The surface this binder covers is a mostly helical face of an anti-sigma factor antagonist from Bacilli. Leucine, valine, isoleucine and phenylalanine side chains give it a nonpolar middle, with lysines, arginine and acidic residues around the edges.

Target sequence: MNLQVDLHEENSVQHFKVVGEIDAFTAPVLREKLSEHPVKEGMKAEIDLSDVEYMDSTGLGVFVGYFKQVKESGGQVKITGLSPRLKRLFDITGLDEVMDIEAHKEDKGGFNDATV

The starting design is a helical minibinder of 94 residues: GSERRRRVRKLLKRAQRLISRIRKYIREAVDIDDSPEVEALIQELISALIKFAEPLESSGGESISEKVIAEFIIKVMRPAFRLKTFLREAREAQ

Predicted structure:
């Protein structure tokens, strides 16, 4: 099981790109990568999951914890690129009502309203 | 037969009401405060919800066994109650 997390900052937004599988074995790596940047007042984070092929409850819990920390500091977390299967995990748990989950047309490319 | 199907439907309805409550508790807990104890409770409930939803989605609920439903209810009762209690206490403490 492999997990790769790439981070870059652009326009004061922390962009996390996650690749691979998120489970109990890889979740500690994900948690550690998200924690590498201190949560600061008004922080904006975007987490791209478009290349995540599998996620279980442990992985979802990592995102819940991160979301709580950022929101408590007045920041925002946006999750993008969810496959239909991953989106169902957020729906099943009701977390799609709490977290900022972007529509698929904003997953990559960055154009609003257009699927360019 | 029909008696078994009726009992399964009653258990499933109980589980569905419990799921609705658990989703509400999770939503409220995520918005209020960050605590290791609360985070662990949320994790337990998320795990149970996902595991229970898999057989529900694949079968539409018709062929889900009584045992699977009962195991779900038993697994979530204590963490759901603990989370509800935490939310009540947090609300009273402001």
């Amino acid at each position: 099981m492999n997990l790769q997390v790439d981070l870059h900052e652009e326009n004061s937004v922390q962009h996390f790109k996650v690749v691979g599988e998120i489970d109990a074995f890889t979740a500690p790596v994900l948690r550690e990568k998200l924690s590498e940047h201190p949560v600061k007042e008004g922080m904006k984070a975007e987490i791209d999951l478009s290349d995540v092929e599998y996620m279980d409850s442990t992985g979802l819990g990592v995102f819940v914890g991160y979301f709580k920390q950022v929101k408590e500091s007045g920041g925002q977390v946006k999750i993008t690129g969810l496959s239909p299967r991953l989106k169902r995990l957020f729906d099943i748990t009701g977390l799609d009502e709490v977290m900022d989950i972007e529509a698929h047309k904003e997953d990559k490319g960055g154009f609003n309203d257009a699927t360019v | 037969g029909s008696e078994r199907r009726r009992r399964v439907r009653k258990l499933l309805k109980r589980a569905q009401r419990l799921i609705s409550r658990i989703r509400k508790y999770i939503r409220e807990a995520v918005d209020i405060d960050d605590s290791p104890e609360v985070e662990a409770l949320i994790q337990e409930l998320i795990s149970a919800l996902i595991k229970f939803a898999e057989p529900l989605e694949s079968s539409g609920g018709e062929s889900i066994s009584e045992k699977v439903i009962a195991e779900f209810i038993i697994k979530v009762m204590r963490p759901a109650f603990r989370l509800k209690t935490f939310l009540r206490e947090a609300r009273e403490a402001q």

From the binder's first helix, R23 lies against target I92, T93 and G94, R27 pairs with target E97, and V30 rests on target F67, K68 and V98. A loop passes target K68 and leads into the second helix, where I46, L49 and I50 gather around target T93.

All structures and outcomes here are computed, and none has been confirmed by experiment. Each variant mutates the parent sequence, meaning the best binder so far, and only an improvement is carried forward.

E to D at position 39: predicted binding improves greatly over the starting design. On the second helix, E39 has no stable partner, whereas D39 forms a salt bridge with target K68. Aspartate is one methylene shorter, which may hold the same charge in a more useful place. The loop also adjusts, with the backbone hydrogen bond to target K68 passing from D33 to I32, and D33 settling against target E72. D39 joins the parent sequence.

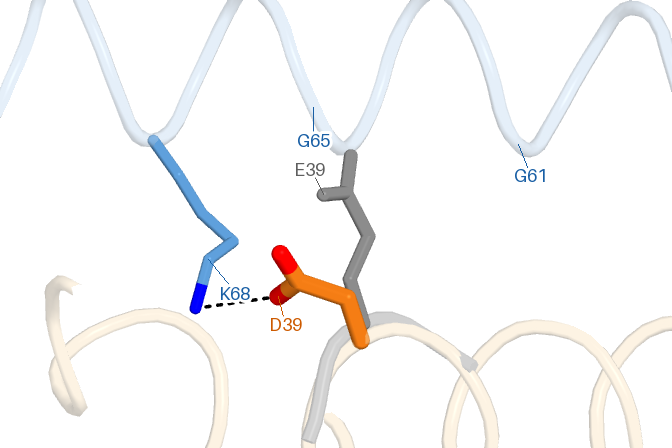
E to D at position 39, with the old side chain in gray, the new one in orange, and target G61, G65 and K68 in blue. Here and below, any dashes link polar atoms that lie close in one sampled model; the description keeps to bonds found in a majority of the models.

The variant with Q to R at position 43 is expected to bind far less strongly. Q43, on the second helix, hydrogen-bonds to the backbone of target S57. With arginine there is no reliable model of the complex, so we can only suspect that a longer, positive side chain fits this spot poorly.

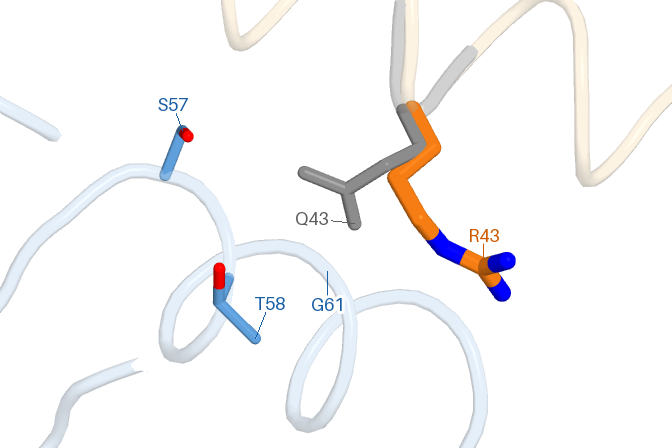
Q to R at position 43, beside target S57, T58 and G61.

Applied together, Q to E at position 43 and A to K at position 53 are predicted to be very detrimental to binding. E43 trades the backbone bond at target S57 for a hydrogen bond to target T58, while K53 lies on target I92 as the alanine does. Binder E54 gains a salt bridge to target R88, but R23 loses its packing against target I92 and G94. That loss may matter, though neither mutation can be blamed individually.

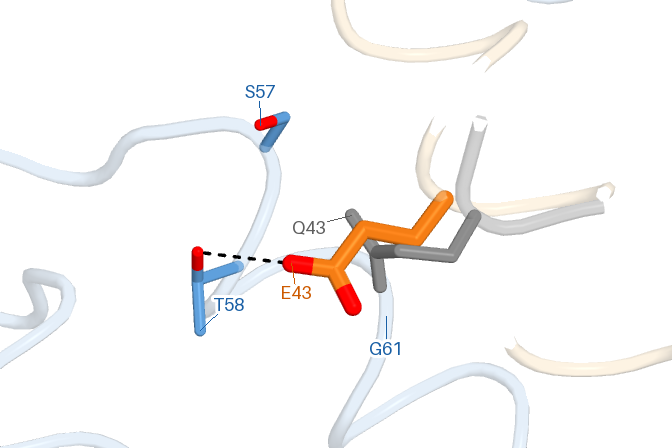
Q to E at position 43, with target S57, T58 and G61.

For D to P at position 34, the prediction is little change in affinity. Proline removes a negative loop charge near target E72 and sets its ring against target K68, Q69 and E72. This looks attractive, but V30 loses its contact with target K68, and the effects may cancel.

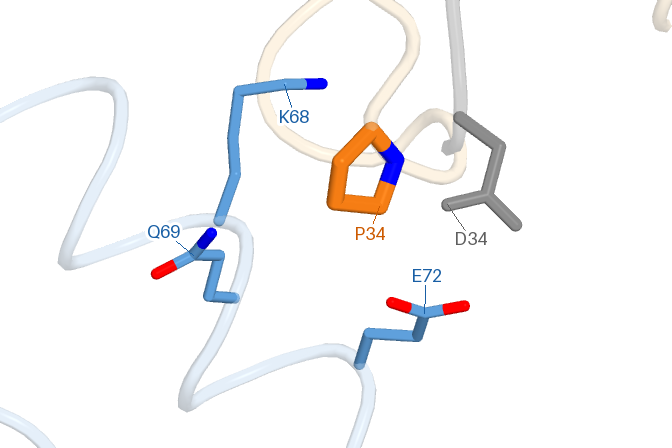
D to P at position 34, next to target K68, Q69 and E72.

Q to E at position 43 with I to M at position 46: modelled binding holds about steady. E43 again bonds to target T58. The flexible M46 keeps contact with target L60 and T93, exchanging target S57 for V64, while V30 and I32 both let go of target K68. Another hydrophobic residue seems acceptable at 46, at least in this pairing.

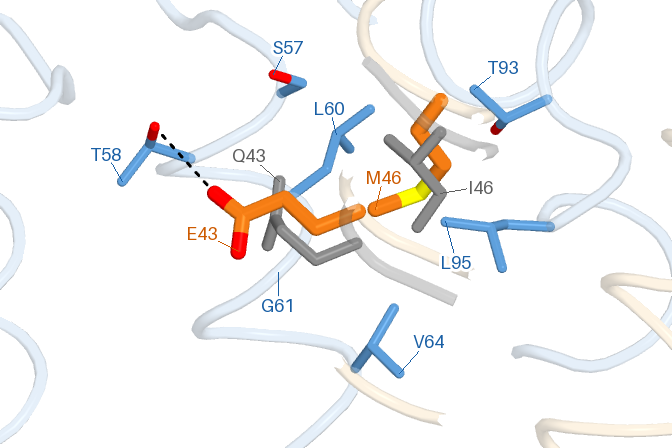
I to M at position 46 and Q to E at position 43, among target S57, T58, L60, V64 and T93.

The variant with D to W at position 33 and D to N at position 39 is expected to bind less strongly. W33 leaves target E72 for target L60, G61, V64 and L95, and the whole binder shifts. Neutral N39 hydrogen-bonds to target S57, giving up the salt bridge to target K68, which D31 takes over. V30 also comes off target F67. The new hydrophobic contacts apparently do not repay the rearrangement.

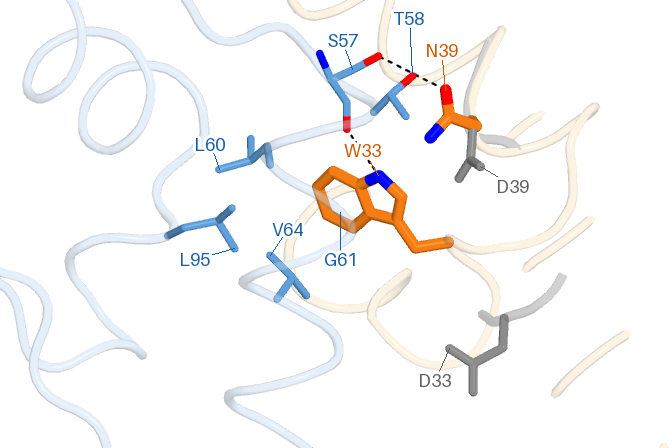
D to W at position 33 and D to N at position 39 near target S57, L60, V64 and L95, with the old binder superimposed on the new pose.

Together, D to E at position 33, D to R at position 34, Q to N at position 43 and S to K at position 47 are predicted to harm binding severely. In the parent sequence, both loop aspartates sit near target E72, Q43 bonds to target S57, and S47 grazes that serine. Easing the loop's charge repulsion sounds helpful, but the variant cannot be placed with confidence, leaving the cause unresolved.

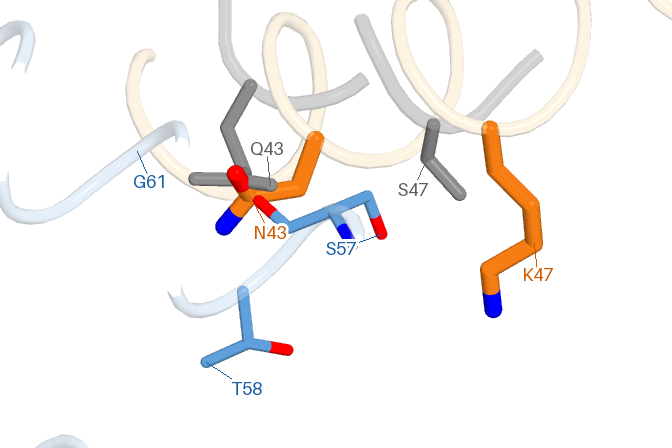
Q to N at position 43 and S to K at position 47, with target S57, T58 and G61.

For I to M at position 32 with Q to L at position 43, computed affinity stays about level. The loop loses its backbone bond to target K68, and leucine, unable to hydrogen-bond through its side chain, only brushes target S57 and G61. Neither hydrogen bond therefore appears indispensable.

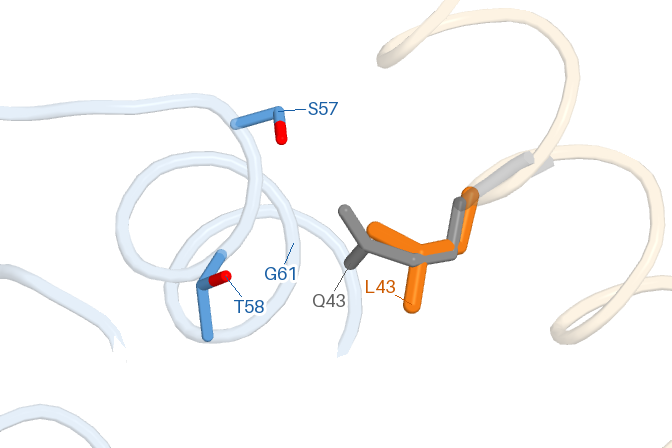
Q to L at position 43, facing target S57, T58 and G61.

I to K at position 26 with D to E at position 31: predicted binding deteriorates sharply. In the parent's first helix, I26 touches target L95 and D31 pairs with target K71. The variant yields no trustworthy pose. Placing a charge against leucine seems the harsher change, but it is not tested alone.

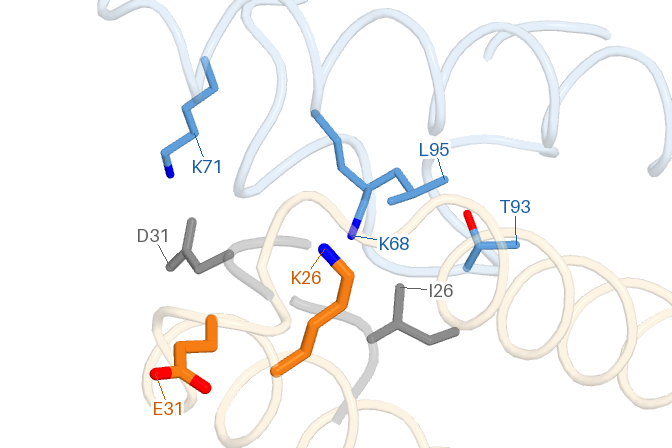
I to K at position 26 and D to E at position 31, overlaid on the parent's pose near target K68, K71, T93 and L95.

The variant with R to E at position 23, D to P at position 31, D to N at position 39 and L to F at position 49 is expected to bind far more weakly. No dependable structure emerges, and there are several suspects. Glutamate cannot donate R23's hydrogen bond to the backbone of target I92, the acidic partners of target K71 and K68 disappear, and a bulkier ring replaces the leucine on target T93.

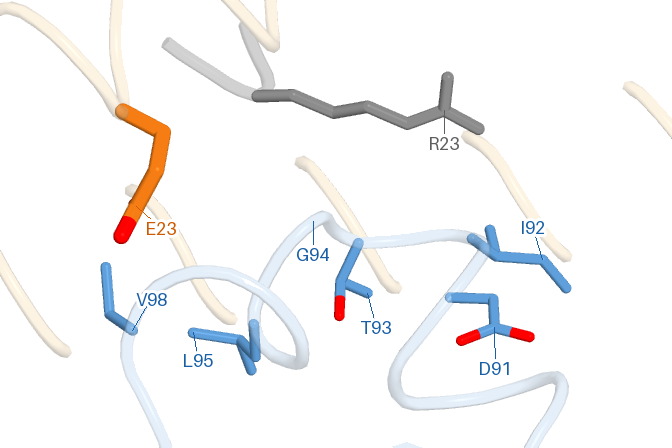
R to E at position 23, overlaid on the parent's pose beside target D91, I92, T93 and G94.

On its own, L to Q at position 49 is predicted to be roughly neutral for binding. Glutamine keeps the contact with target T93, although R23 stops packing against target I92. Threonine is partly polar, which may be why a polar neighbor of about leucine's size is tolerated.

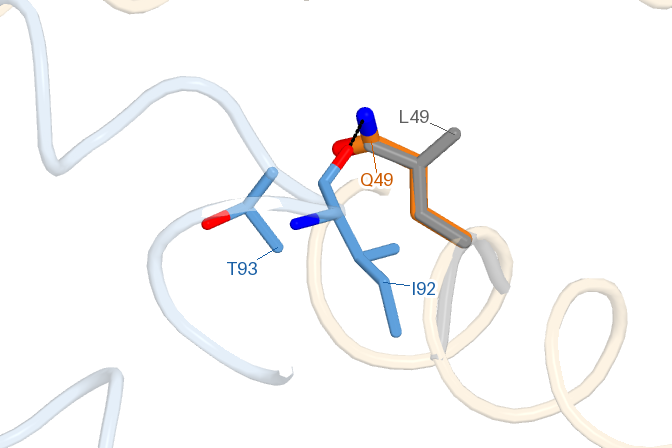
L to Q at position 49, against target I92 and T93.

A large affinity loss is predicted for R to M at position 27, L to Y at position 49, I to L at position 50 and A to M at position 53. Methionine cannot maintain R27's salt bridge to target E97, and the other mutations reshape the surface covering target L89, I92 and T93. Either change could hurt, but the modelled complex is too uncertain to say.

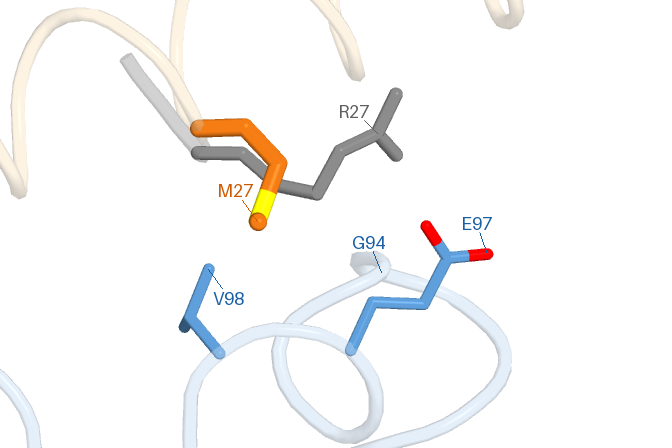
R to M at position 27, superimposed on the parent's pose with target G94, E97 and V98.

A to I at position 29, V to I at position 30, D to R at position 39 and Q to Y at position 43: computed binding falls steeply. No convincing pose is found. Judging from the parent, R39 would face target K68 with a like charge, the isoleucines would add bulk near that lysine, and tyrosine might crowd target S57.

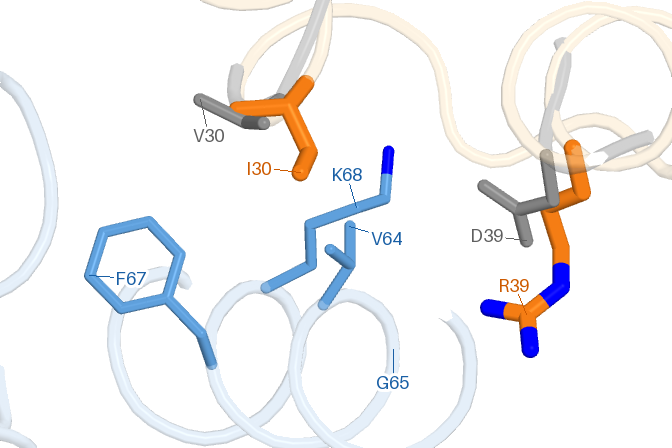
V to I at position 30 and D to R at position 39, overlaid on the parent's pose with target V64, G65, F67 and K68.

The variant with D to R at position 31 and A to K at position 53 is expected to bind more strongly. Position 31 gives up its salt bridge to target K71 and lies against target V98, while K53 stays on target I92. Arginine and lysine both have long hydrocarbon stems suited to such packing. Although V30 and I32 lose contacts with target K68, new salt bridges link R23 to target E97 and D34 to target K68. The credit cannot be divided, and both mutations enter the parent sequence.

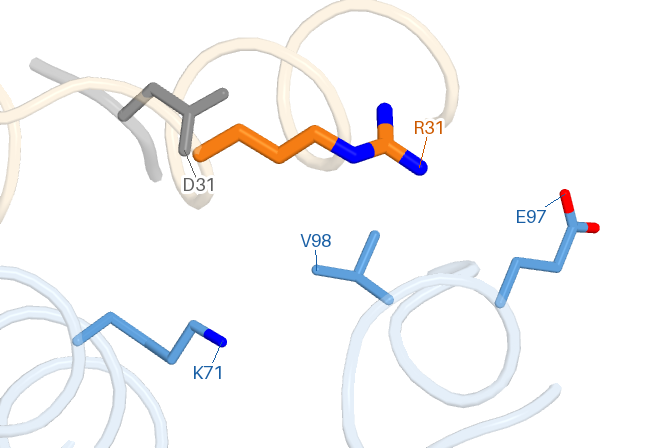
D to R at position 31, with target K71, E97 and V98.

Applied to this new parent, R to I at position 27 and Q to E at position 43 are predicted to be detrimental to binding. I27 still covers target G94, E97 and V98 but cannot form the salt bridge, and E43 again turns to target T58. I26 comes off target L95, and I50 off target T93. The missing charge pair is one plausible contributor.

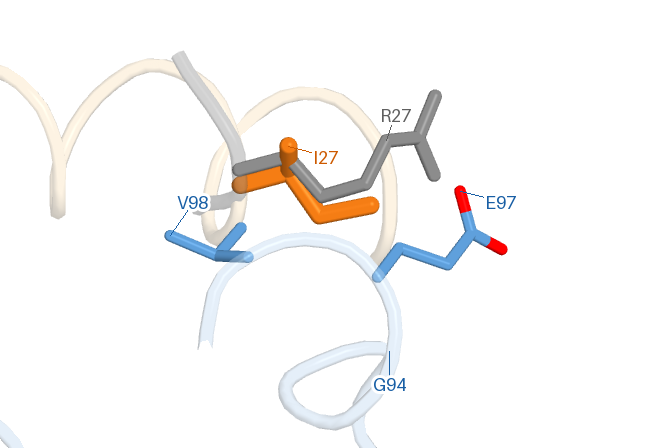
R to I at position 27, over target G94, E97 and V98.

For L to I at position 49 with E to G at position 54, the prediction is a large drop in affinity. Position 49 moves from target T93 to I92, and glycine removes the salt bridge that E54 makes with target R85 in this parent. R23 also loses its bond to the backbone of target I92. Glycine may additionally loosen the second helix, since it favors a flexible backbone.

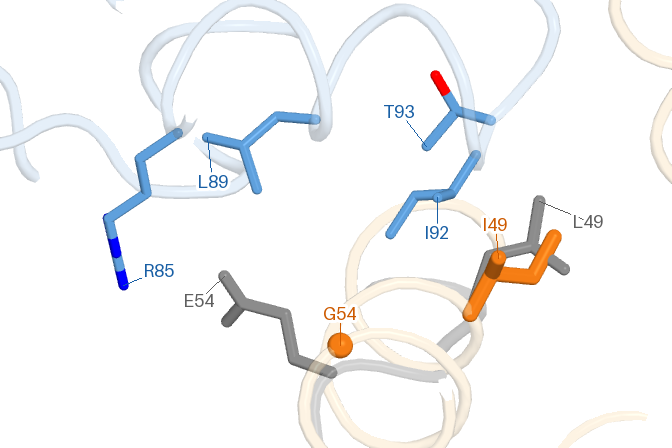
L to I at position 49 and E to G at position 54, near target R85, L89, I92 and T93.

R to T at position 23 with E to Q at position 54: modelled binding weakens greatly. In the parent sequence, R23 hydrogen-bonds to the backbone of target D91 and I92 and pairs with target E97. Threonine, probably too short for these jobs, hardly reaches the surface. Q54 also forfeits the salt bridge to target R85, so the damage may be shared.

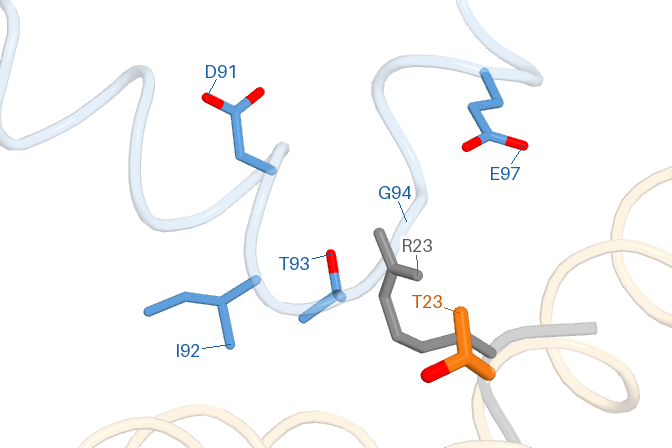
R to T at position 23, with target D91, I92, T93, G94 and E97.

The variant with R to K at position 27, D to A at position 33, V to L at position 38 and L to I at position 49 is expected to bind much less strongly. K27 retains the salt bridge to target E97 but loses packing on target G94 and E97. A33 and L38 only skim target K68, and I49 leaves target T93. I26 and R31 lose their nonpolar contacts too, suggesting that mild-looking mutations can add up to a looser fit.

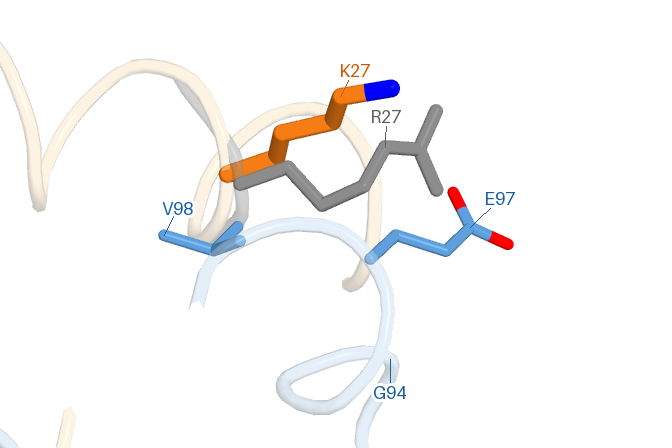
R to K at position 27, beside target G94, E97 and V98.

In combination, E to A at position 3, E to A at position 28, D to P at position 34 and A to G at position 80 are predicted to benefit binding. Only position 34 has steady target contacts, exchanging a salt bridge with target K68 for packing on target K68, Q69 and E72. That lysine also gains hydrogen bonds with the backbones of A29 and I32, and packing from I42, while R31 and E54 release target V98 and R85. Proline may settle the loop, but it is neutral alone in an earlier parent, so the other mutations or the changed background may matter. All four are kept.

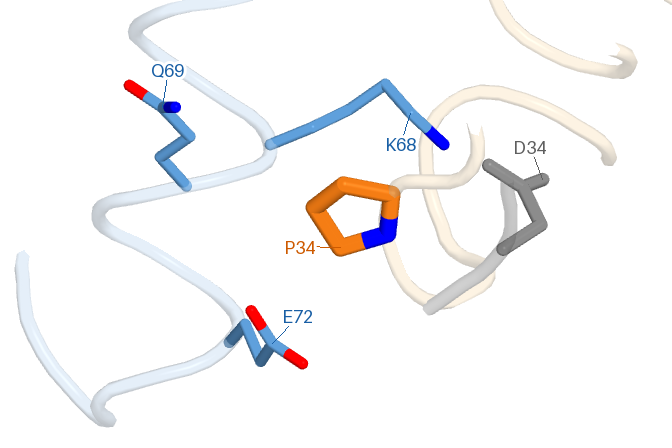
D to P at position 34, alongside target K68, Q69 and E72.

This variant is the best overall, and is predicted to bind far better than the starting design: GSARRRRVRKLLKRAQRLISRIRKYIRAAVRIDPSPEVDALIQELISALIKFKEPLESSGGESISEKVIAEFIIKVMRPGFRLKTFLREAREAQ

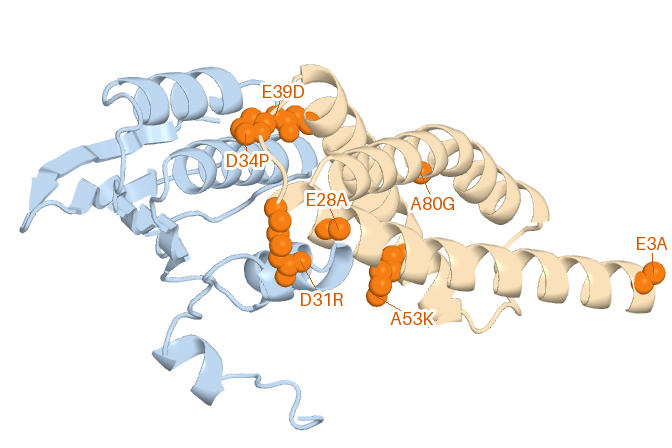
The final complex, with the target in pale blue, the binder in pale orange, and side chains that differ from the start as orange spheres.

The predictions favor a binder that covers the target's nonpolar middle with aliphatic side chains: I26 on target L95, V30 on target F67 and V98, and I46 and I50 over target L60, L89 and T93. Beside these, they favor long arginines at 23 and 27, to reach the backbone of target D91 and I92 and the charge of target E97. The clearest single gain is a short acid at 39 facing target K68, a lysine that the best design also surrounds with backbone hydrogen bonds and P34.

There is some modelled freedom, with glutamine tolerated at 49 and, in particular combinations, leucine at 43, methionine at 46 and lysine at 53. Arginine at 43 is disfavored even alone. The other warnings come from grouped mutations and are less certain: avoid replacing R23 or R27, removing the acid at 39 or 54, putting a charge at 26, or using isoleucine or an aromatic residue at 49.